The binder covers a surface of the Tir chaperone protein (CesT) from Vibrio mangrovi where several strands meet a helix and neighboring loops, offering nonpolar side chains alongside exposed backbone groups. The binder is a 72-residue helical minibinder.

Target sequence: MFSVDDMLAGITRWLHSSAQTLSFDIDQHRCELCKISAGVRCAFDLESLGDGSLKPELLLNLTRAGLSHFTGVPAYNPETGYVLSQWIPLSEDAEHDSRKTLNVIESLSNQTAVWKELIAGQNGPRRTPAISMHTTHFPQSLSQQLRTF

Starting binder: MSPEEKFKAVSLILQIAVLLKESLKDGKKVSLEELIENVYDLKDVYGVKDENVKYVIEEVKKLYDLFVKKRQ

Predicted structure:
């Protein structure tokens, strides 16, 4: 069992190491950290949430519906499949970077848990037919959809 | 662009939007050149083909205009 201080110490040691990845489970969700360019990608596996039928349109719709609450980005990892991720640029201060990374891990974990409930609830009429127009219509471009972000 | 290719491009655009939002919340100055550099740094991670990078850059320019340039 790891405390917040243990996780911060582990992330800091990993940032200083030559290892490219660090993997662990948060509330039974697999998280992988990966050094990419001058930053860290935090990624939570989404494939374990579905029955193997996750679709990009579903993931984008979930993202659009949660833009005011969450910042996790759906993405595709060729080795493991769909993930919920965020890339964090590194600074000169490893302690600051480790705290920011842990905050992102916590945020992505919360978003993953919400998405798990939403994906599990993908049945019949709970999504009233008339409501779909309110949540999926975007006026013009992705940048305009993100205006209120 | 195929639906799969569009998903990958949109994923990268969203990542750039998150970076921009976080920098603005921290009161940092953000340049368009920095955002474009991030596009090139991350395109392979998001699986964005070189032929689709122009689309990503055009959308990132729109984000920059909306959140940085047009706001004075």
């Amino acid at each position: 069992m790891f405390s917040v201080d243990d996780m911060l110490a582990g992330i800091t040691r990993w940032l200083h190491s030559s290892a490219q990845t660090l993997s662990f489970d948060i509330d039974q969700h697999r998280c992988e950290l990966c050094k990419i360019s001058a930053g860290v990608r935090c990624a939570f596996d989404l494939e374990s949430l579905g029955d193997g039928s996750l679709k990009p349109e579903l993931l984008l719709n979930l993202t659009r519906a949660g833009l005011s609450h969450f910042t996790g980005v759906p993405a595709y990892n060729p080795e493991t499949g769909y993930v919920l991720s965020q890339w964090i640029p590194l600074s000169e201060d490893a302690e600051h970077d480790s705290r920011k990374t842990l905050n992102v891990i916590e945020s992505l974990s919360n978003q993953t848990a919400v998405w798990k409930e939403l994906i599990a609830g993908q049945n019949g009429p709970r999504r009233t037919p008339a409501i779909s127009m309110h949540t999926t219509h975007f006026p013009q471009s992705l940048s305009q959809q993100l205006r209120t972000f | 662009m195929s639906p799969e290719e569009k998903f990958k491009a949109v994923s990268l655009i969203l990542q750039i939007a998150v970076l921009l939002k976080e920098s603005l919340k921290d009161g940092k100055k953000v340049s368009l050149e920095e955002l474009i550099e991030n596009v090139y740094d991350l395109k392979d991670v998001y699986g964005v083909k070189d032929e689709n990078v122009k689309y990503v850059i055009e959308e990132v320019k729109k984000l920059y205009d909306l959140f940085v340039k047009k706001r004075q």

Every complex here is a model, and every binding outcome is a prediction drawn from such models. Each trial mutates the best binder so far, called the parent sequence.

## Trial 1: Position 15

Binder Q15, in helix 1, lies against target Q86 and W87 and hydrogen-bonds to the W87 backbone. What does Q15→H do?

Result: The calculation strongly disfavors it. H15 still touches W87 but loses Q86 and the hydrogen bond. The shorter, stiffer histidine probably cannot reach the backbone as glutamine does.

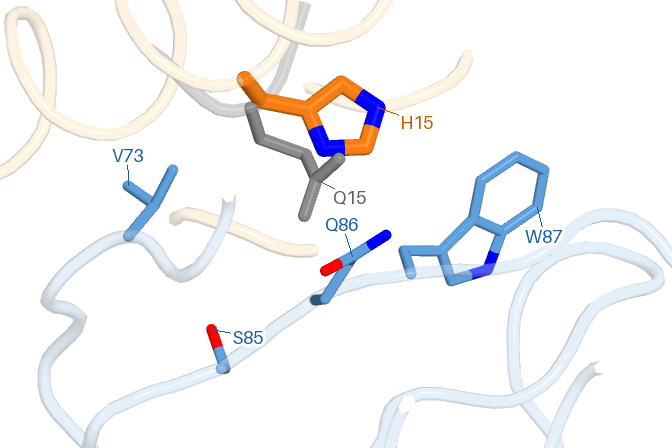
Q15→H near target V73, S85, Q86 and W87; in close-ups the old side chain is gray, the new one orange and the target blue. In every panel, a dashed line is a polar contact in that particular model; the text follows the consensus of the predictions, so the two can differ.

## Trial 2: Positions 11 and 67

Binder S11 hydrogen-bonds to the backbone of target P74 and touches A75, while F67, in helix 3, meets target L146 and R147. How do S11→M and F67→W fare?

Result: The pair scores below the parent sequence. W67 gains a hydrogen bond to the L146 backbone. M11 touches V73 and P74 without serine's bond, and binder F7 loses P74 and A75, so methionine may be crowding its neighbor.

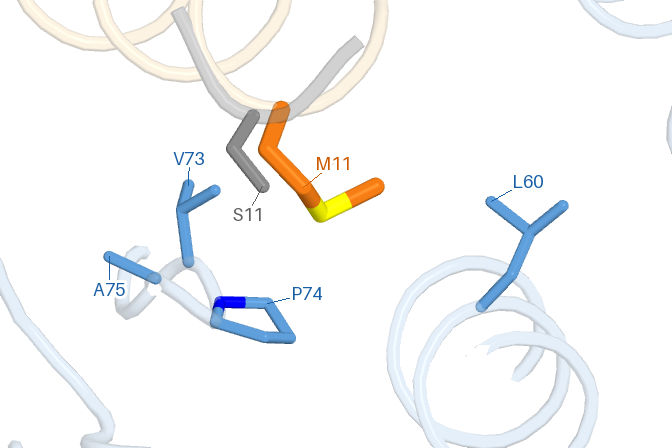
S11→M with target L60, V73, P74 and A75.

## Trial 3: Positions 7, 19 and 67

Binder F7 nestles among target P56, L60, P74, A75 and Y82. L19 rests on target W87 and P89, and F67 on L146 and R147. What follows from F7→W, L19→I and F67→V?

Result: The variant scores far below the parent sequence, and the model cannot place it reliably. Tryptophan may overfill the F7 pocket, but any of the mutations could be responsible.

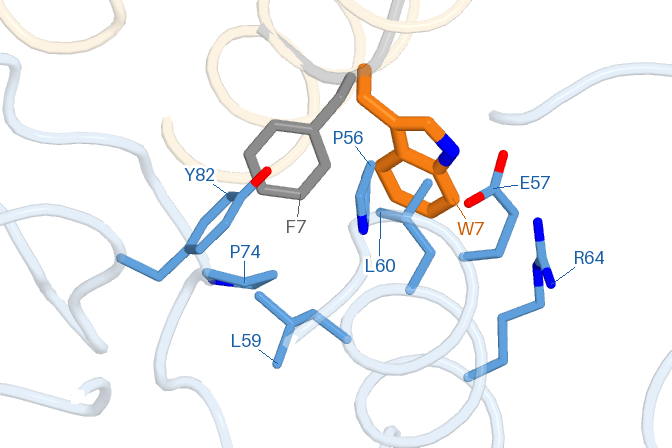
F7→W, overlaid on the parent pose, near target P56, L60, P74 and Y82.

## Trial 4: Positions 45 and 46

In helix 2, binder V45 touches target I36 and Y46 touches A75. How does the interface respond to V45→K and Y46→H?

Result: They are heavily disfavored, and the binder's placement becomes uncertain. A charge and a smaller polar ring may suit these nonpolar partners poorly.

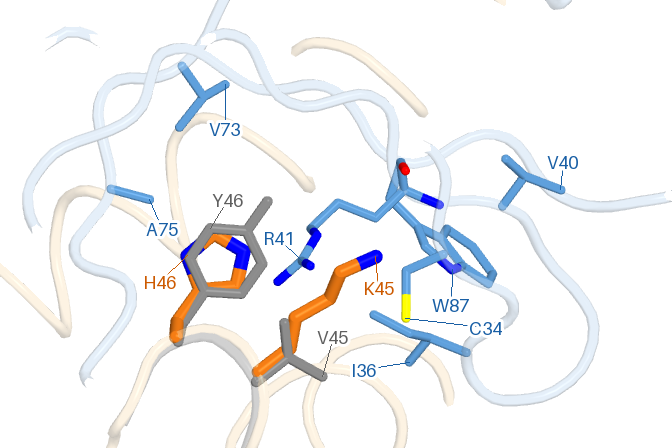
V45→K and Y46→H, overlaid on the parent pose, near target I36, R41, A75 and W87.

## Trial 5: Positions 19, 42 and 63

Binder L19 and L42 both contact target W87, L19 also meets P89, and L63 lies against S143 and L146. What comes of L19→F, L42→F and L63→V?

Result: The calculation disfavors the set. Both phenylalanines keep W87, with F19 adding A38 and F42 adding I36, while V63 only grazes L146. Binder Q15 trades its W87 backbone bond for one to S85, suggesting that the added bulk disturbs the fit.

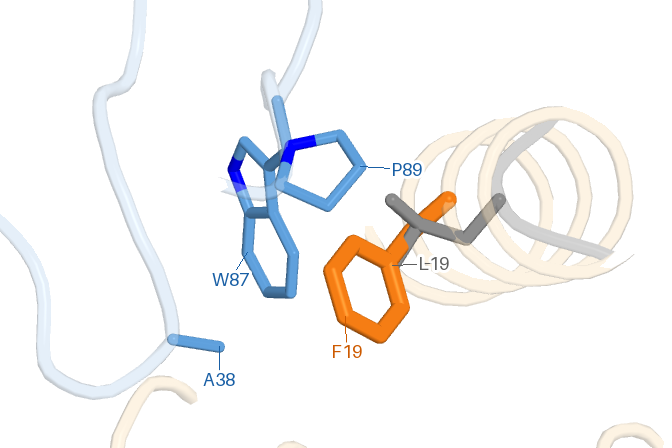
L19→F with target A38, W87 and P89.

## Trial 6: Positions 8, 15 and 45

Binder K8 has no lasting partner, Q15 bonds to the target's W87 backbone, and V45 touches I36. What about K8→D, Q15→E and V45→I?

Result: The variant scores about level with the parent sequence, which is retained. D8 brushes Y76, and I45 reaches R41 as well as I36. E15 preserves glutamine's contacts, probably because it has the same length and can also accept a hydrogen bond.

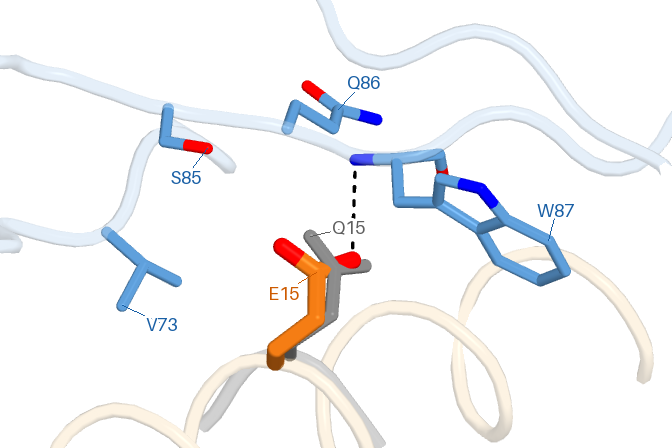
Q15→E with target V73, S85, Q86 and W87.

## Trial 7: Position 19

Binder L19 sits within helix 1, against target W87 and P89. What is the effect of L19→P?

Result: It falls far below the parent sequence. P19 holds neither contact. Proline lacks leucine's reach and cannot donate a helical backbone hydrogen bond, so both packing and helix probably suffer.

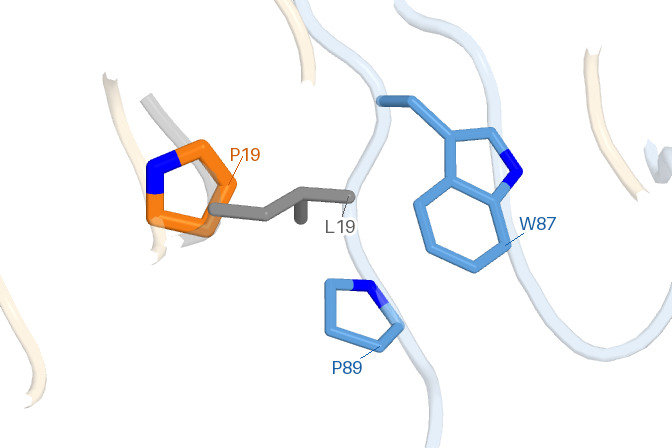
L19→P with target W87 and P89.

## Trial 8: Positions 18, 46 and 67

Binder V18 contacts target T71, Q86 and F149, Y46 contacts A75, and F67 contacts L146 and R147. Where do V18→P, Y46→D and F67→M lead?

Result: The calculation strongly disfavors them. The binder shifts, P18 only skims W87, and D46 and M67 find no stable partners. A distorted helix 1 and the removal of aromatic rings could both contribute.

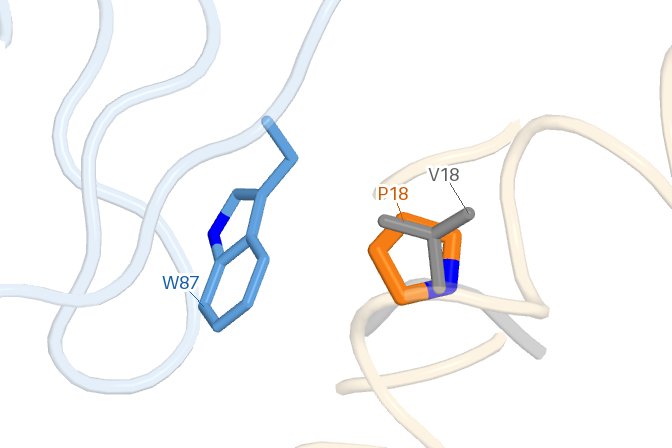
V18→P near target W87, with the parent binder overlaid on the variant's pose.

## Trial 9: Positions 18 and 42

Binder V18 lies against target T71, Q86 and F149, and L42 against W87. How do V18→Y and L42→W compare?

Result: They score below the parent sequence. Y18 keeps T71 and Q86 but loses F149, and W42 stays on W87. Binder Q15 leaves W87 and hydrogen-bonds to Q86 instead, perhaps displaced by the larger rings.

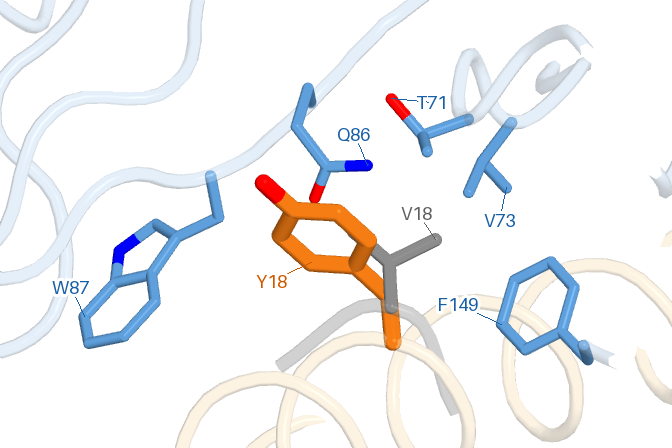
V18→Y with target T71, V73, Q86, W87 and F149.

## Trial 10: Positions 3 and 21

In helix 1, binder P3 makes no consistent contact and K21 touches target F149. What happens with P3→E and K21→R?

Result: The calculation favors the pair, which becomes the parent sequence. E3 shows no regular partner here. R21 keeps F149 and hydrogen-bonds to the backbone of target L67 and F70, while binder E22 gains T71. Arginine's branched hydrogen-bond donor suits exposed carbonyls and plausibly helps, though replacing proline may matter too.

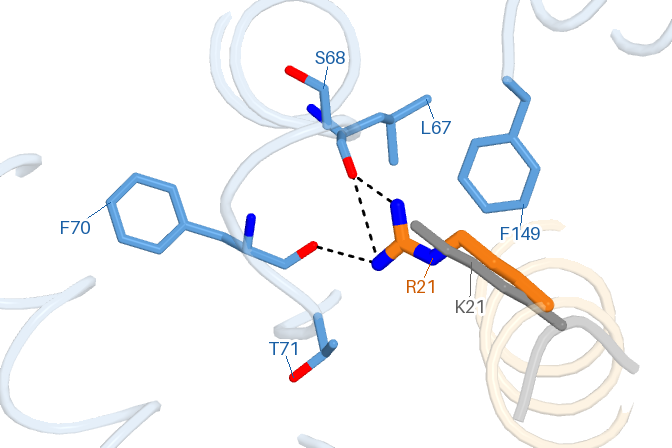
K21→R with target L67, S68, F70, T71 and F149.

## Trial 11: Position 10

Binder V10, in helix 1, touches target L60 and F138. Does V10→T make a difference?

Result: It scores above the parent sequence and is carried forward. T10 keeps L60 and loses F138. Threonine is a more polar side chain of similar shape, but the contacts do not explain the gain.

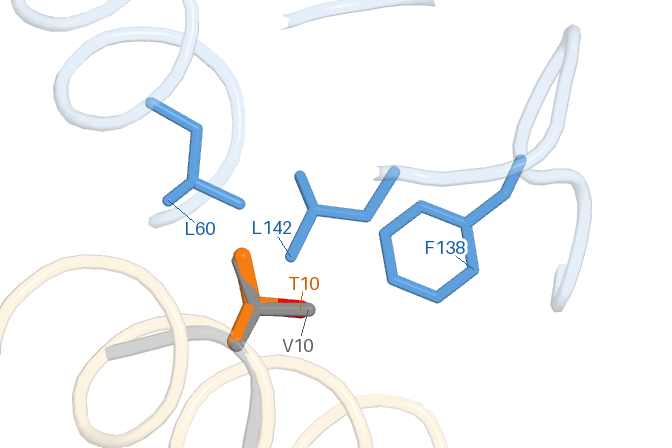
V10→T with target L60, F138 and L142.

## Trial 12: Position 15

Binder Q15 still meets target Q86 and W87 and bonds to the W87 backbone. How is Q15→Y received?

Result: It is sharply disfavored. Y15 touches W87 without the hydrogen bond, and binder L19 loses W87 and P89. As with histidine, a ring seems unable to replace a slender, flexible polar side chain.

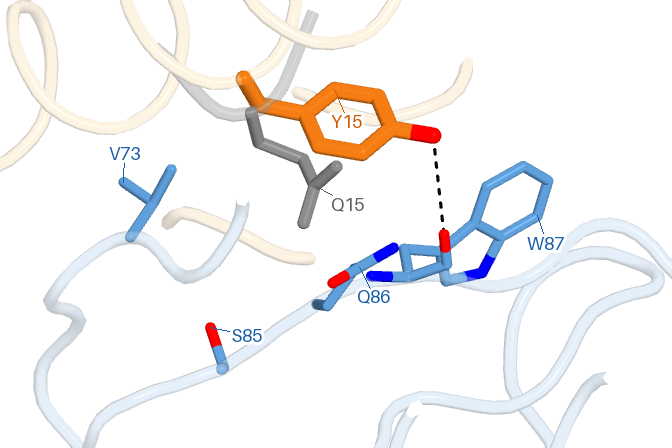
Q15→Y with target V73, S85, Q86 and W87.

## Trial 13: Positions 10, 11 and 45

Binder T10 touches target L60, S11 bonds to the P74 backbone, and V45 now meets I36 and R41. What do T10→M, S11→V and V45→D bring?

Result: The variant lands far below the parent sequence. M10 keeps L60, and D45 keeps only I36. V11 touches V73, P74 and A75 but, like methionine earlier, lacks serine's hydroxyl. The missing bond and a charge beside I36 are both plausible costs.

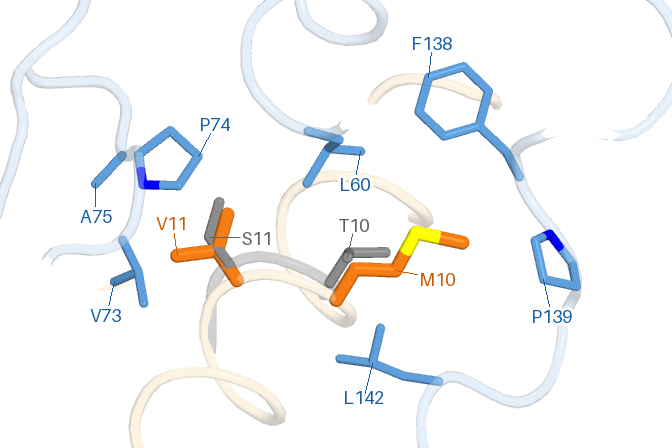
S11→V and T10→M near target L60, V73, P74 and A75.

## Trial 14: Positions 41, 42 and 46

Binder D41 hydrogen-bonds to target S37, L42 touches W87, and Y46 contacts A75 and now bonds to S85. How do D41→H, L42→F and Y46→T perform?

Result: The calculation disfavors them by a wide margin. H41 and F42 keep their partners, but T46 loses both, probably being too short. Binder Q15 also loses its W87 backbone bond, as it has whenever position 42 is aromatic.

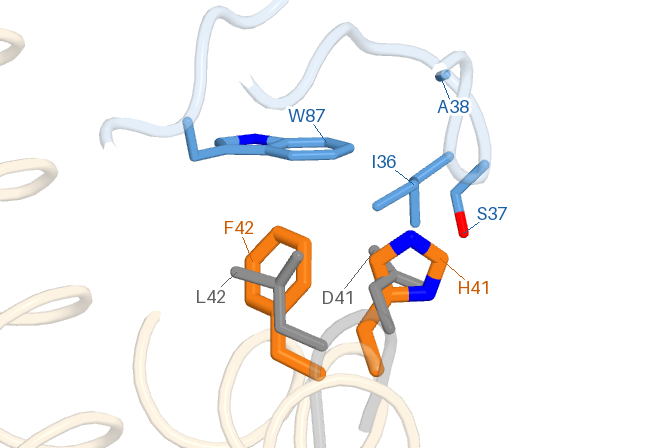
D41→H and L42→F with target I36, S37, A38 and W87.

## Trial 15: Positions 3, 15 and 26

In the current parent model, binder E3 contacts target H134, T135 and T136, bonding to the T135 backbone. Q15 holds Q86 and W87, and D26 has no settled partner. What changes with E3→R, Q15→E and D26→E?

Result: The set is favored and becomes the parent sequence. R3 forms a salt bridge with target E57, E26 forms one with K100, and E15 preserves glutamine's contacts. The charge pairs at either end of helix 1 are the likeliest explanation, though no mutation is tested alone.

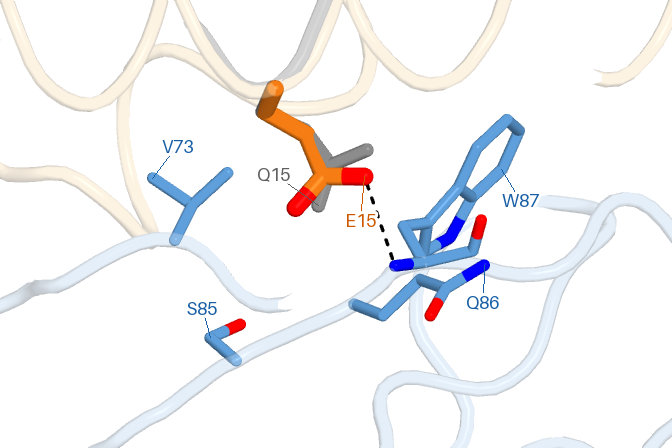
Q15→E with target V73, S85, Q86 and W87.

## Trial 16: Positions 7, 21 and 42

Binder F7 fills the pocket around target L60 and P74, R21 bonds to the L67 and F70 backbone, and L42 touches W87. What is the outcome of F7→L, R21→Q and L42→I?

Result: The variant scores far below the parent sequence, with no dependable binding arrangement. Leucine may underfill the pocket and glutamine may miss the backbone, but their effects cannot be separated from that of I42.

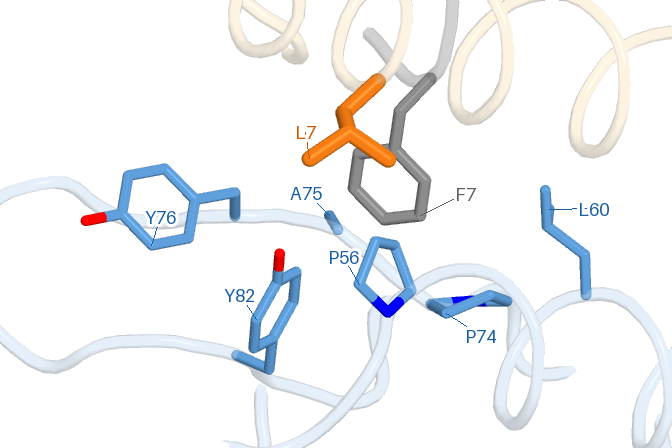
F7→L, overlaid on the parent pose, near target P56, L60, P74, A75, Y76 and Y82.

## What the target wants

The best design comes from trial 15 and carries P3→R, V10→T, Q15→E, K21→R and D26→E. It scores far above the starting binder, and its predicted interface is confident.

Final binder: MSREEKFKATSLILEIAVLLRESLKEGKKVSLEELIENVYDLKDVYGVKDENVKYVIEEVKKLYDLFVKKRQ

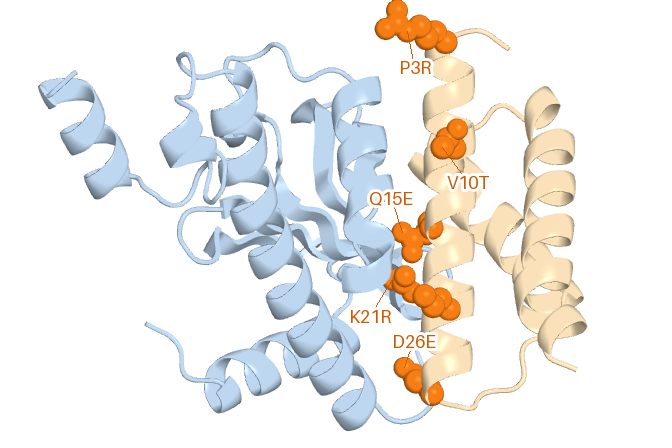
The final complex, with the target pale blue, the binder pale orange and side chains that differ from the start as orange spheres.

The predictions favor an intact helix 1 that pairs nonpolar packing with hydrogen bonds to the target's backbone. Binder F7 fills the pocket around target L60 and P74, T10 touches L60, L14 and V18 meet V73 and T71, and L19 covers W87 and P89. The backbone bonds come from a small hydroxyl at position 11 (to P74), glutamine or glutamate at 15 (to W87) and arginine at 21 (to L67 and F70). At the helix ends, positive R3 and negative E26 complement target E57 and K100.

On helix 2, the models favor leucine at 42 against target W87, valine or isoleucine at 45 against I36, and tyrosine at 46 reaching A75 and S85. The early contacts of helix 3 are absent from the final interface.

The clearest things to avoid, by these predictions, are histidine or tyrosine at binder position 15 and proline at 19. Combined mutations also caution, less conclusively, against resizing F7, removing the hydroxyl at 11, placing a ring at 42, charging position 45 and shrinking Y46.